The site on this target asks a binder to solve two problems at once. One edge of it is a β-strand whose backbone can pair with an extended loop, flanked by aromatic and other greasy side chains. The other edge is polar, with a lysine, an aspartate, histidines and asparagines whose hydrogen bonds and charges must be met once water is excluded. The target is an SCP domain-containing protein from an unclassified Acidobacteriota; the binder is a nanobody that reaches the site mainly through its third complementarity-determining loop (CDR3). Structures and binding verdicts alike are computed, the verdicts from a modelled estimate of interface quality, and nothing here is measured.

The target sequence is: MSMERRAFELINEQRHANGLRPFEWDEDLCRMARALSGQMASQNFFNHVTPDGRDMTARAHSNGIMHWRALGENIAYNQGFDDPAGFAVERWMNSAKHRDNILNGYFTRSGIGVARSSDGRVFFTQVFITR
The starting nanobody is: QVQLVESGGGLVQAGGSLRLSCAASRSISSFDIMGWYRQAPGKQRELVADIDSGGNTNYADSVKGRFTIARDNAKNTAYLQMNSLKPEDTAVYYCNAIRDGYSRLILWGQGTQVTVSS

Here is the predicted structure of the unmutated complex.
């Protein structure tokens, strides 16, 4: 199982435990998430805004995501864990603002993108949407 | 499960005033920026005004001196006071809220129509 699918399954387990419907997997959101994780890993930054100034809305537009009522994004990285996906989800659930995105009943679709940097860091991005 | 609900739109004659309200289903103190955008038929959505958590405001040139944005954390509401309205202010007005940081969230309301007759 890929780290992306593992993180997604763990997140939906958290939603189920909290009485919420599971997120639907969205490939457009995964592309958006993979693009950011890939840039963070290759260009060595940790931010929702890329070094050339593209924010979340601009990145959504670049990935063909044009019409939405709500858009959310969680980012994380870790290094040296046997289960990088499990650790990322645990850290998000222990952060009130990250948990708020994961447990937001308004969001219905989500995507996950993962990238490993040359120094061994694993970057995770999760994107959430309401159309 | 609407997160932002606009109200206060309607039909008004040129020179008149309207006050738009944006009621949030969660505390607006958790948002770093709240704002109003508008979209006229056939045009792109444009920023009208925004206000950050510290009270700093930003206005489009076309509305400076006529519109005032405010936020009221106690009432969980953001406001746009629109004075000296012109026919070119006719548009659908959308409320927007942004939470910044490592867990980003952007919300849009459904919009409220403002029509200014000449």
């Amino acid at each position: 199982m890929s780290m992306e699918r593992r993180a997604f399954e763990l997140i939906n387990e958290q939603r189920h435990a909290n009485g919420l419907r599971p997120f639907e997997w969205d490939e457009d959101l995964c592309r958006m998430a993979r693009a950011l994780s890939g840039q963070m890993a290759s260009q060595n930054f940790f931010n929702h805004v890329t070094p050339d100034g593209r924010d979340m809305t601009a990145r959504a537009h670049s990935n063909g995501i044009m019409h939405w009522r709500a858009l959310g994004e969680n980012i994380a990285y870790n290094q040296g864990f046997d289960d990088p996906a499990g650790f990322a989800v645990e850290r998000w659930m222990n952060s009130a603002k990250h948990r708020d995105n994961i447990l937001n009943g308004y969001f219905t679709r989500s995507g996950i993108g993962v990238a490993r940097s040359s120094d061994g860091r694993v970057f995770f991005t999760q994107v959430f949407i309401t159309r | 499960q609407v997160q932002l609900v606009e109200s206060g739109g309607g039909l008004v004659q040129a020179g008149g005033s309207l006050r738009l309200s944006c009621a949030a289903s969660r505390s607006i103190s958790s948002f770093d920026i709240m704002g109003w955008y508008r979209q006229a038929p056939g045009k792109q959505r444009e920023l009208v005004a925004d206000i950050d958590s510290g009270g700093n405001t930003n206005y489009a040139d076309s509305v400076k001196g006529r519109f005032t944005i405010a936020r009221d954390n106690a009432k969980n509401t953001a406001y746009l006071q629109m004075n000296s309205l012109k026919p070119e202010d006719t548009a659908v007005y959308y409320c927007n809220a942004i939470r910044d940081g490592y867990s980003r969230l952007i919300l849009w309301g459904q919009g409220t129509q403002v029509t200014v007759s000449s």

In the starting model, CDR3 runs alongside the target strand from R69 to I75. Binder residues R104, I106 and W108 pair backbone to backbone with the target's E73, L71 and R69, while binder R26 and R99 form salt bridges with the target's D100. This nanobody is the first incumbent, and each candidate is compared with the incumbent of its moment.

The first candidate carries S103D, in CDR3. If S103D goes ahead, the incumbent is predicted to remain by far the better binder. The side chain of S103 hydrogen-bonds to the target's N74 and N101 and to the backbone of K97. D103 still lies against K97 and H98, but those side-chain bonds are gone, leaving a backbone bond to N101. A small neutral hydroxyl probably suits this polar pocket better than a larger, charged carboxylate. The incumbent stands.

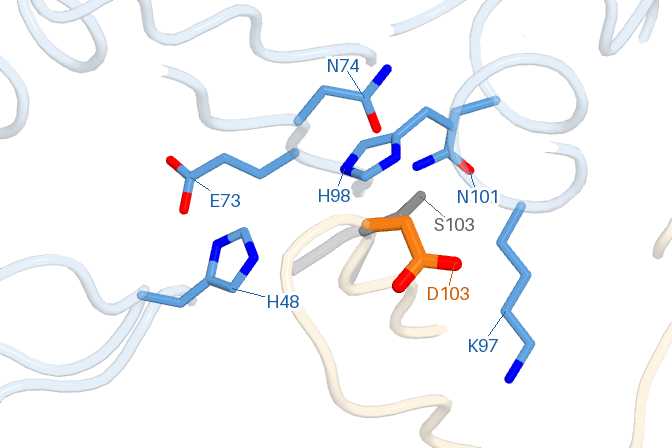
Close-up of S103D, with the old side chain in gray, the new one in orange, and target residues including N74, K97 and N101 in blue. These views use one predicted model apiece and draw its polar contacts as dashes; the text follows the consensus of the predictions, so the two can differ.

The next candidate combines Y102F, S103R and L105F, all in CDR3. It yields a binder that, compared to the incumbent, is predicted to grip the target far less firmly. In the incumbent, Y102 rests on the target's F46 and I75, S103 makes its polar bonds, and L105 covers F107. The model finds no reliable placement for the variant, so the new contacts cannot be read. Arginine's bulk at 103 may contribute, but the three mutations are not separated. The incumbent is kept.

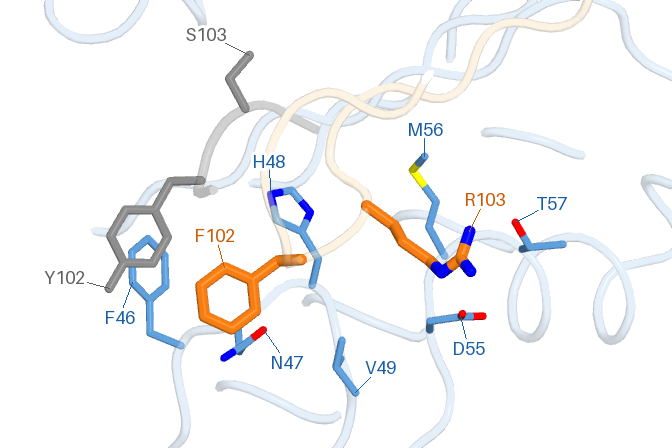
Close-up of Y102F and S103R, laid onto the earlier design's pose, near target residues F46, H48 and M56.

Y102F returns in a candidate with L105V and L107F. Together they are likely, relative to the incumbent, strongly detrimental to binding the target, according to the prediction. F102 still covers the target's F46 and I75 but loses its backbone pairing with I75. V105 touches G72 as well as F107, and the binder's new F107 adds the target's Y106 and F107 to the A70 contact that L107 already had. Q1, in the framework, loses its bond to the backbone of Y106. These modest losses do not explain so large a drop, and the incumbent stays.

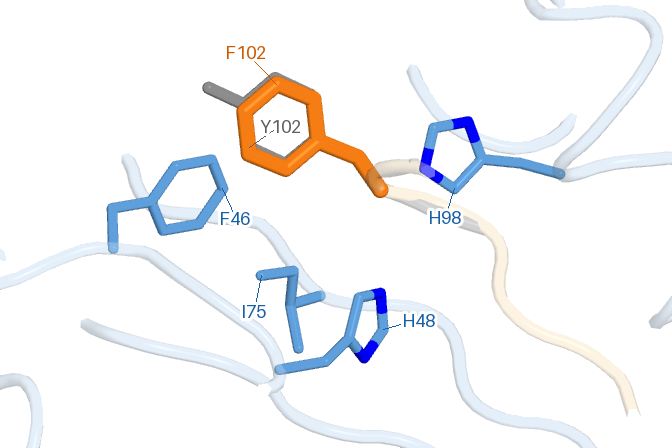
Close-up of Y102F, with target residues F46, H48, I75 and H98.

Then comes L105P alone. Should L105P be made, recognition of the target is predicted to deteriorate sharply. L105 lies against the target's F107, between two binder residues that pair with the strand. With proline the complex has no dependable modelled pose. A likely reason is that proline's rigid ring restricts the loop just where it must follow the strand. The mutation is set aside.

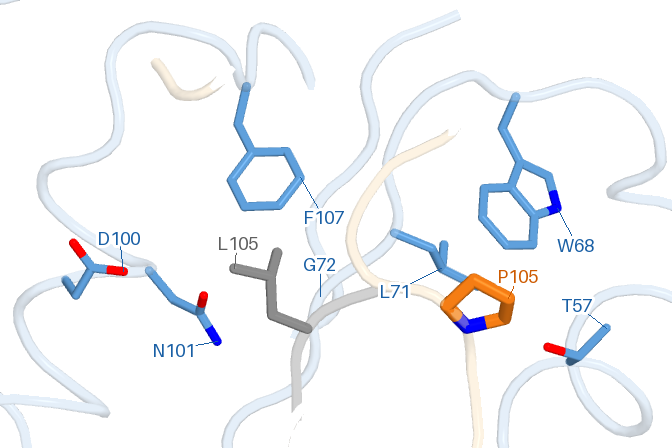
Close-up of L105P, laid onto the earlier design's pose, near target residues W68, L71, G72 and F107.

Another candidate joins S30G in CDR1, G54D in CDR2 and R104L in CDR3. If these go ahead, the incumbent is predicted to remain the better binder. Positions 30 and 54 have no steady target contact before or after. L104 keeps what R104 had: packing on the target's H48 and M56, backbone pairing with E73 and a backbone bond to N101. Only Q1's packing on Y106 disappears. The contacts do not explain the loss, nor show which mutation causes it, and the incumbent is retained.

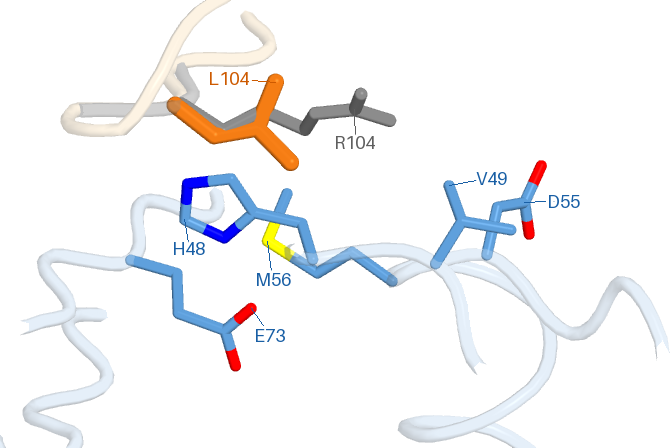
Close-up of R104L, with target residues H48, M56 and E73.

R26K, R99K and G101N are made together next. They yield a binder that, compared to the incumbent, is predicted to grip the target far less firmly. Both arginines form salt bridges with the target's D100, and the R99 side chain also bonds to N101 and the backbone of K97; G101 offers a backbone bond to H48. No trustworthy pose emerges for the variant. Lysine keeps the positive charge but has a single side-chain nitrogen, so it probably cannot replace all of R99's bonds. The part played by G101N is unknown. The incumbent stands.

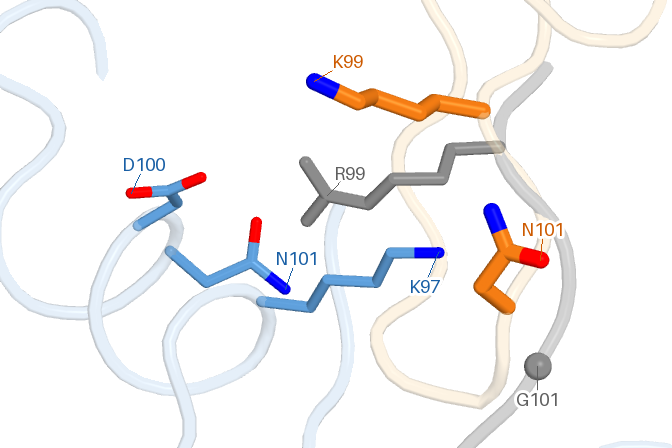
Close-up of R99K and G101N, with target residues K97, D100 and N101.

The following candidate carries G101S, Y102F and L107F. The set is likely, relative to the incumbent, detrimental to binding the target, again as a prediction. S101 keeps the backbone bond to the target's H48, and F102 keeps every contact of Y102, including the pairing with I75. F107 adds packing on Y106 to that on A70, while Q1 loses its bond to the backbone of Y106. An added aromatic contact evidently does not rescue the set, but the contacts do not identify the cause. The incumbent remains.

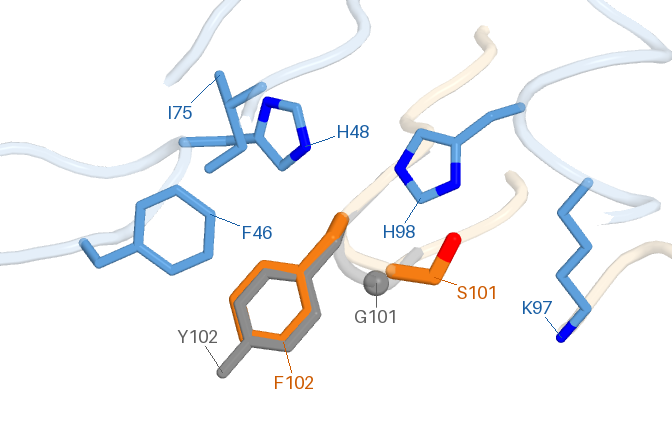
Close-up of G101S and Y102F, with target residues F46, H48, I75 and H98.

Position 107 is then changed alone, by L107Y. Should L107Y be made, recognition of the target is predicted to improve. L107 touches only the target's A70; Y107 covers A70 and Y106 and hydrogen-bonds to N104. This comes despite the loss of Q1's contacts with Y106 and of Y102's backbone pairing with I75. Tyrosine probably suits the spot because it brings both an aromatic ring and a polar hydroxyl. L107Y is carried forward in the new incumbent.

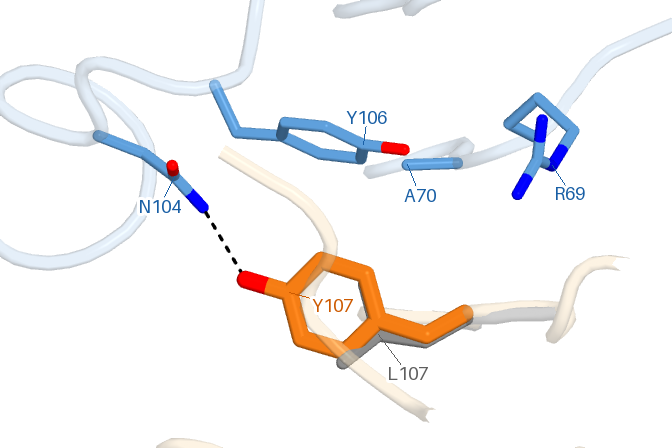
Close-up of L107Y, with target residues R69, A70, N104 and Y106.

On this background comes L105F. If L105F goes ahead, the incumbent is predicted to remain by far the better binder. L105 covers the target's F107, and although phenylalanine is also hydrophobic, the variant has no reliable modelled pose. The larger ring is probably too bulky here. The incumbent keeps its leucine.

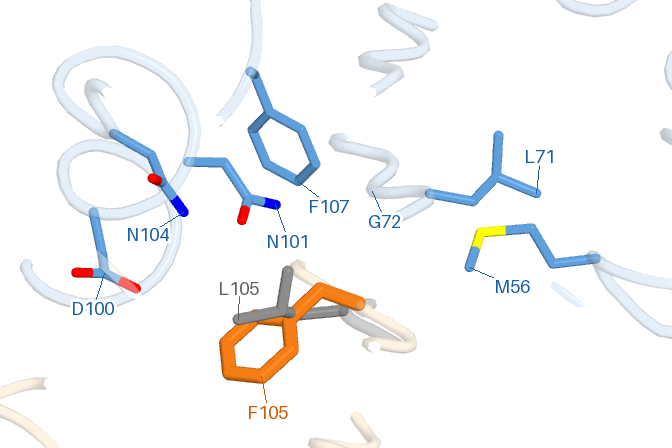
Close-up of L105F, with target residues M56, L71, G72 and F107.

G101Y is tried alone. It yields a binder that, compared to the incumbent, is predicted to grip the target far less firmly. G101 has no side chain and gives a backbone bond to the target's H48; Y101 loses that bond and keeps only a marginal contact with H48. The likely problem is a large side chain where there was none. The mutation is dropped.

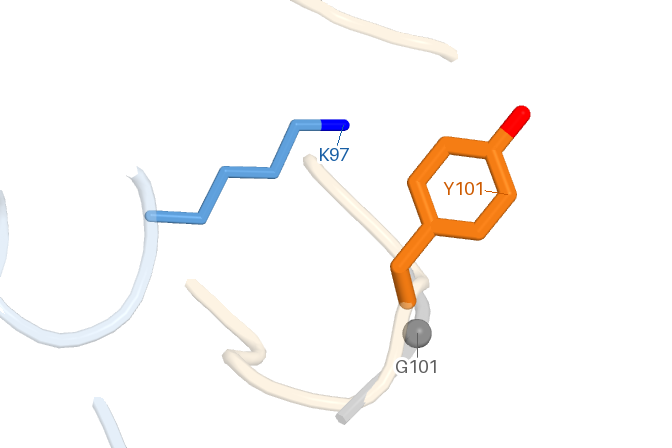
Close-up of G101Y, with target residue K97.

A further candidate unites S29A in CDR1 with D100L and Y107L in CDR3. The three are likely, relative to the incumbent, detrimental to binding the target, by the same computed measure. The binder's S29 and D100 have no steady contact with the target, before or after. At 107, leucine keeps A70 but gives up the packing on Y106 and the hydrogen bond to N104. Losing tyrosine's ring and hydroxyl is a plausible cause, though the other two mutations may contribute. The incumbent stays.

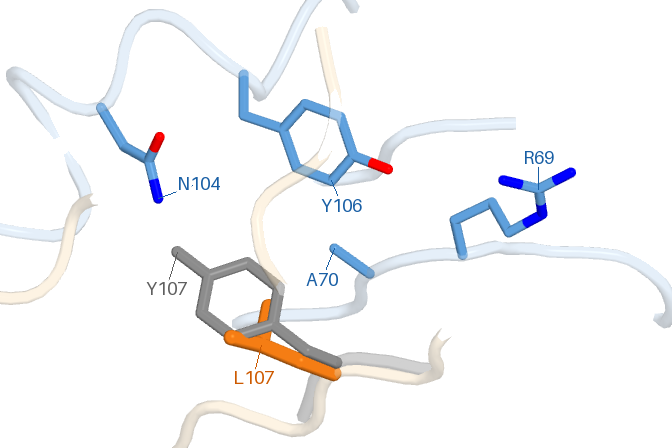
Close-up of Y107L, with target residues A70, N104 and Y106.

R99S, S103P and I106V are combined next, all in CDR3. Should they be made, recognition of the target is predicted to deteriorate sharply. R99 and S103 supply side-chain bonds to the target's polar edge, and I106 packs on M56 and W68 while pairing with L71. The model does not settle on a pose for the variant. Serine at 99 cannot supply the positive charge that meets D100, a probable part of the loss, but the shares cannot be divided. The incumbent is unchanged.

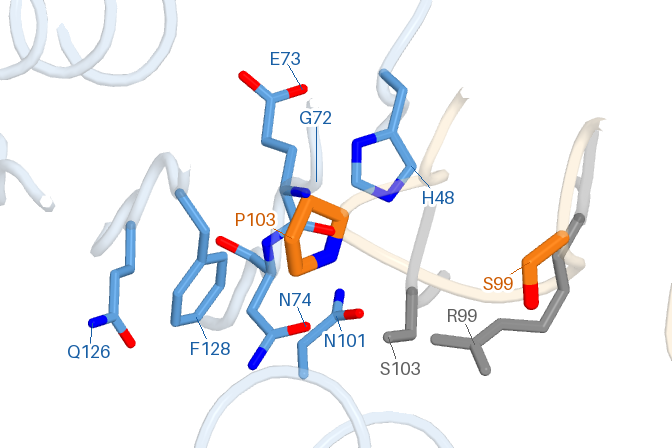
Close-up of R99S and S103P, laid onto the earlier design's pose, near target residues E73, N74 and N101.

L105N follows as a single mutation. If L105N goes ahead, the incumbent is predicted to remain by far the better binder. Leucine's contact with the target's F107 is hydrophobic, and with asparagine no pose can be trusted. A polar amide is probably a poor partner for that aromatic ring. Leucine is retained.

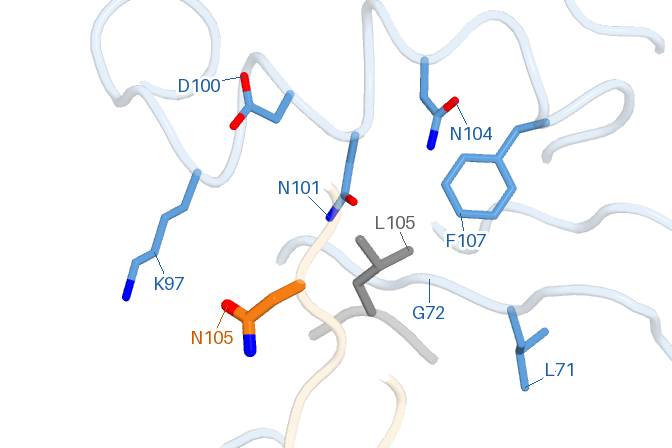
Close-up of L105N, with target residues G72, N101, N104 and F107.

The next set is R104G, I106V and Y107L. It yields a binder that, compared to the incumbent, is predicted to grip the target less firmly. G104 keeps the backbone pairing with the target's E73 and bonds through its backbone to H48 and N101, but no longer packs on H48 and M56. V106 loses M56 while keeping W68 and the pairing with L71, and L107 loses Y106 and N104. Less side-chain coverage probably hurts, without showing which position matters most. The incumbent holds.

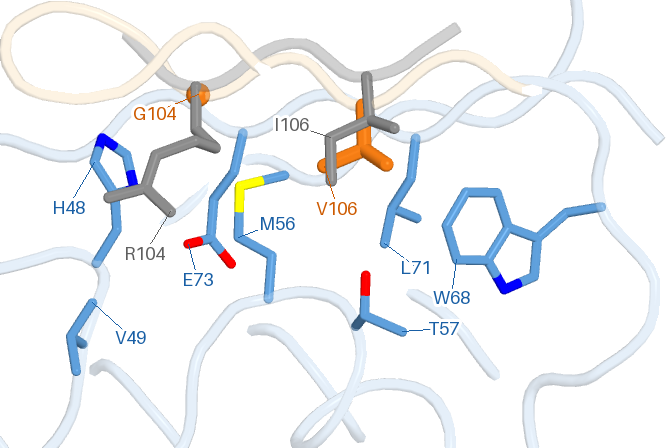
Close-up of R104G and I106V, with target residues H48, M56, W68 and E73.

Y107F removes just the hydroxyl of Y107. The mutation is likely, relative to the incumbent, strongly detrimental to binding the target, as predicted. F107 still packs on the target's A70 and Y106, but the hydrogen bond to N104 is gone, and W108 loses its packing on R69. The ring alone is apparently not enough; the polar group seems to matter. Tyrosine stays.

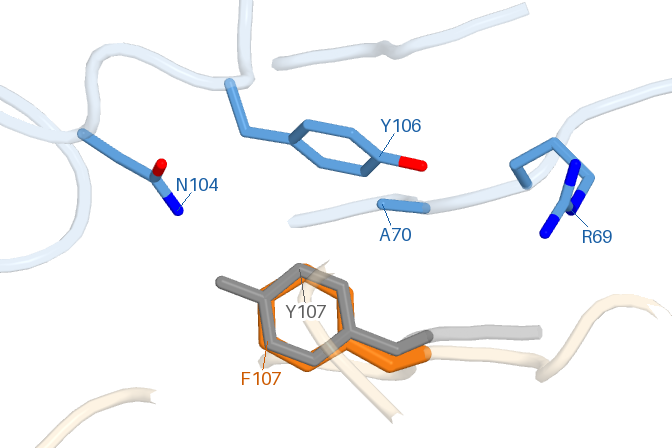
Close-up of Y107F, with target residues R69, A70, N104 and Y106.

I33R in CDR1 is then joined with Y102L and I106V in CDR3. Should they be made, recognition of the target is predicted to improve. Position 33 has no steady target contact before or after. L102 keeps Y102's packing on F46 and backbone bonds to H48 and H98, and V106 keeps the packing on M56 and W68 and the pairing with L71. The one gain is elsewhere, where Q110 now packs on R69. The contacts hardly explain the improvement, and no single mutation can claim it. All three are carried forward.

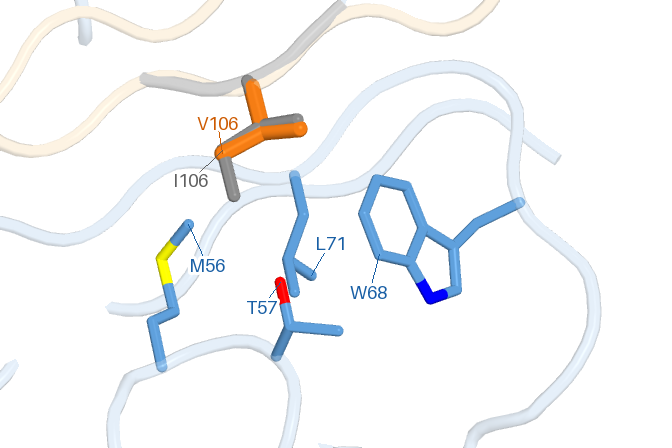
Close-up of I106V, with target residues M56, T57, W68 and L71.

R104N is made alone on this newer incumbent. If R104N goes ahead, the incumbent is predicted to be outperformed as a binder of the target. N104 keeps the packing on the target's H48 and M56, the backbone pairing with E73 and the backbone bond to N101, while G101 loses its backbone bond to H48. The listed contacts therefore do not explain the gain; a shorter, uncharged but still polar side chain may simply fit better. R104N is carried forward.

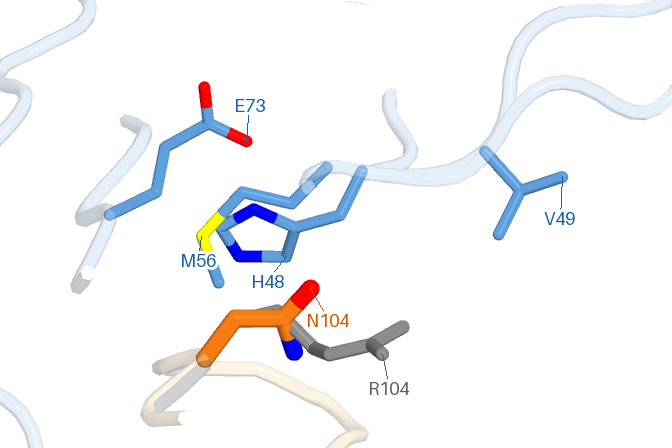
Close-up of R104N, with target residues H48, V49, M56 and E73.

This is the best design overall, carrying I33R, Y102L, R104N, I106V and L107Y, and it is predicted to be far better than the starting nanobody.

The final sequence is: QVQLVESGGGLVQAGGSLRLSCAASRSISSFDRMGWYRQAPGKQRELVADIDSGGNTNYADSVKGRFTIARDNAKNTAYLQMNSLKPEDTAVYYCNAIRDGLSNLVYWGQGTQVTVSS

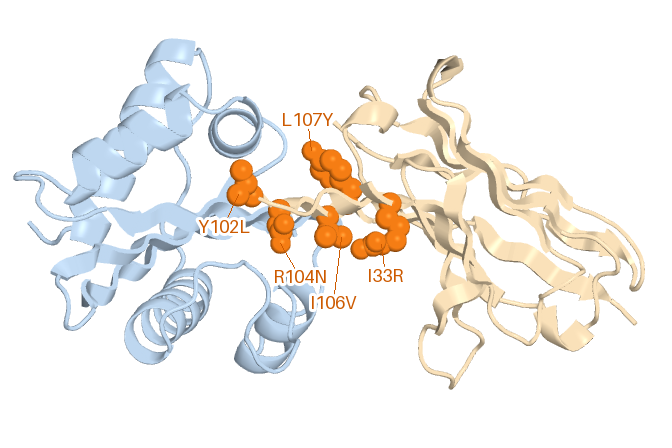
The whole final complex, with the target in pale blue, the binder in pale orange, and the side chains that differ from the start as orange spheres.

What the predictions favor is a CDR3 that lies along the target's strand and places a specific side chain at each step. Position 107 is the clearest case: tyrosine, with ring and hydroxyl together, is favored over both leucine and phenylalanine, matching A70, Y106 and N104 of the target. Position 105 wants leucine against the target's F107; proline, phenylalanine and asparagine each fail alone, and valine appears only in a losing set. Position 103 wants a small, neutral hydroxyl for N74, N101 and the backbone of K97, and aspartate there is best avoided. Position 101 favors glycine over bulky tyrosine, while serine and asparagine are tested only in company.

At 104, asparagine is favored over arginine; leucine and glycine occur only in losing sets, so their own effects remain open. Valine at 106 and leucine at 102 are compatible with the best design, but their separate worth is unknown, as is that of arginine at 33. Arginines at 26 and 99 are worth keeping to meet the target's D100, although their replacements are never tested singly. The framework's W108, never mutated, continues the strand pairing at R69. Above all, the predictions warn against bulk at 101, against bulk, polarity or proline at 105, and against giving up the hydroxyl at 107.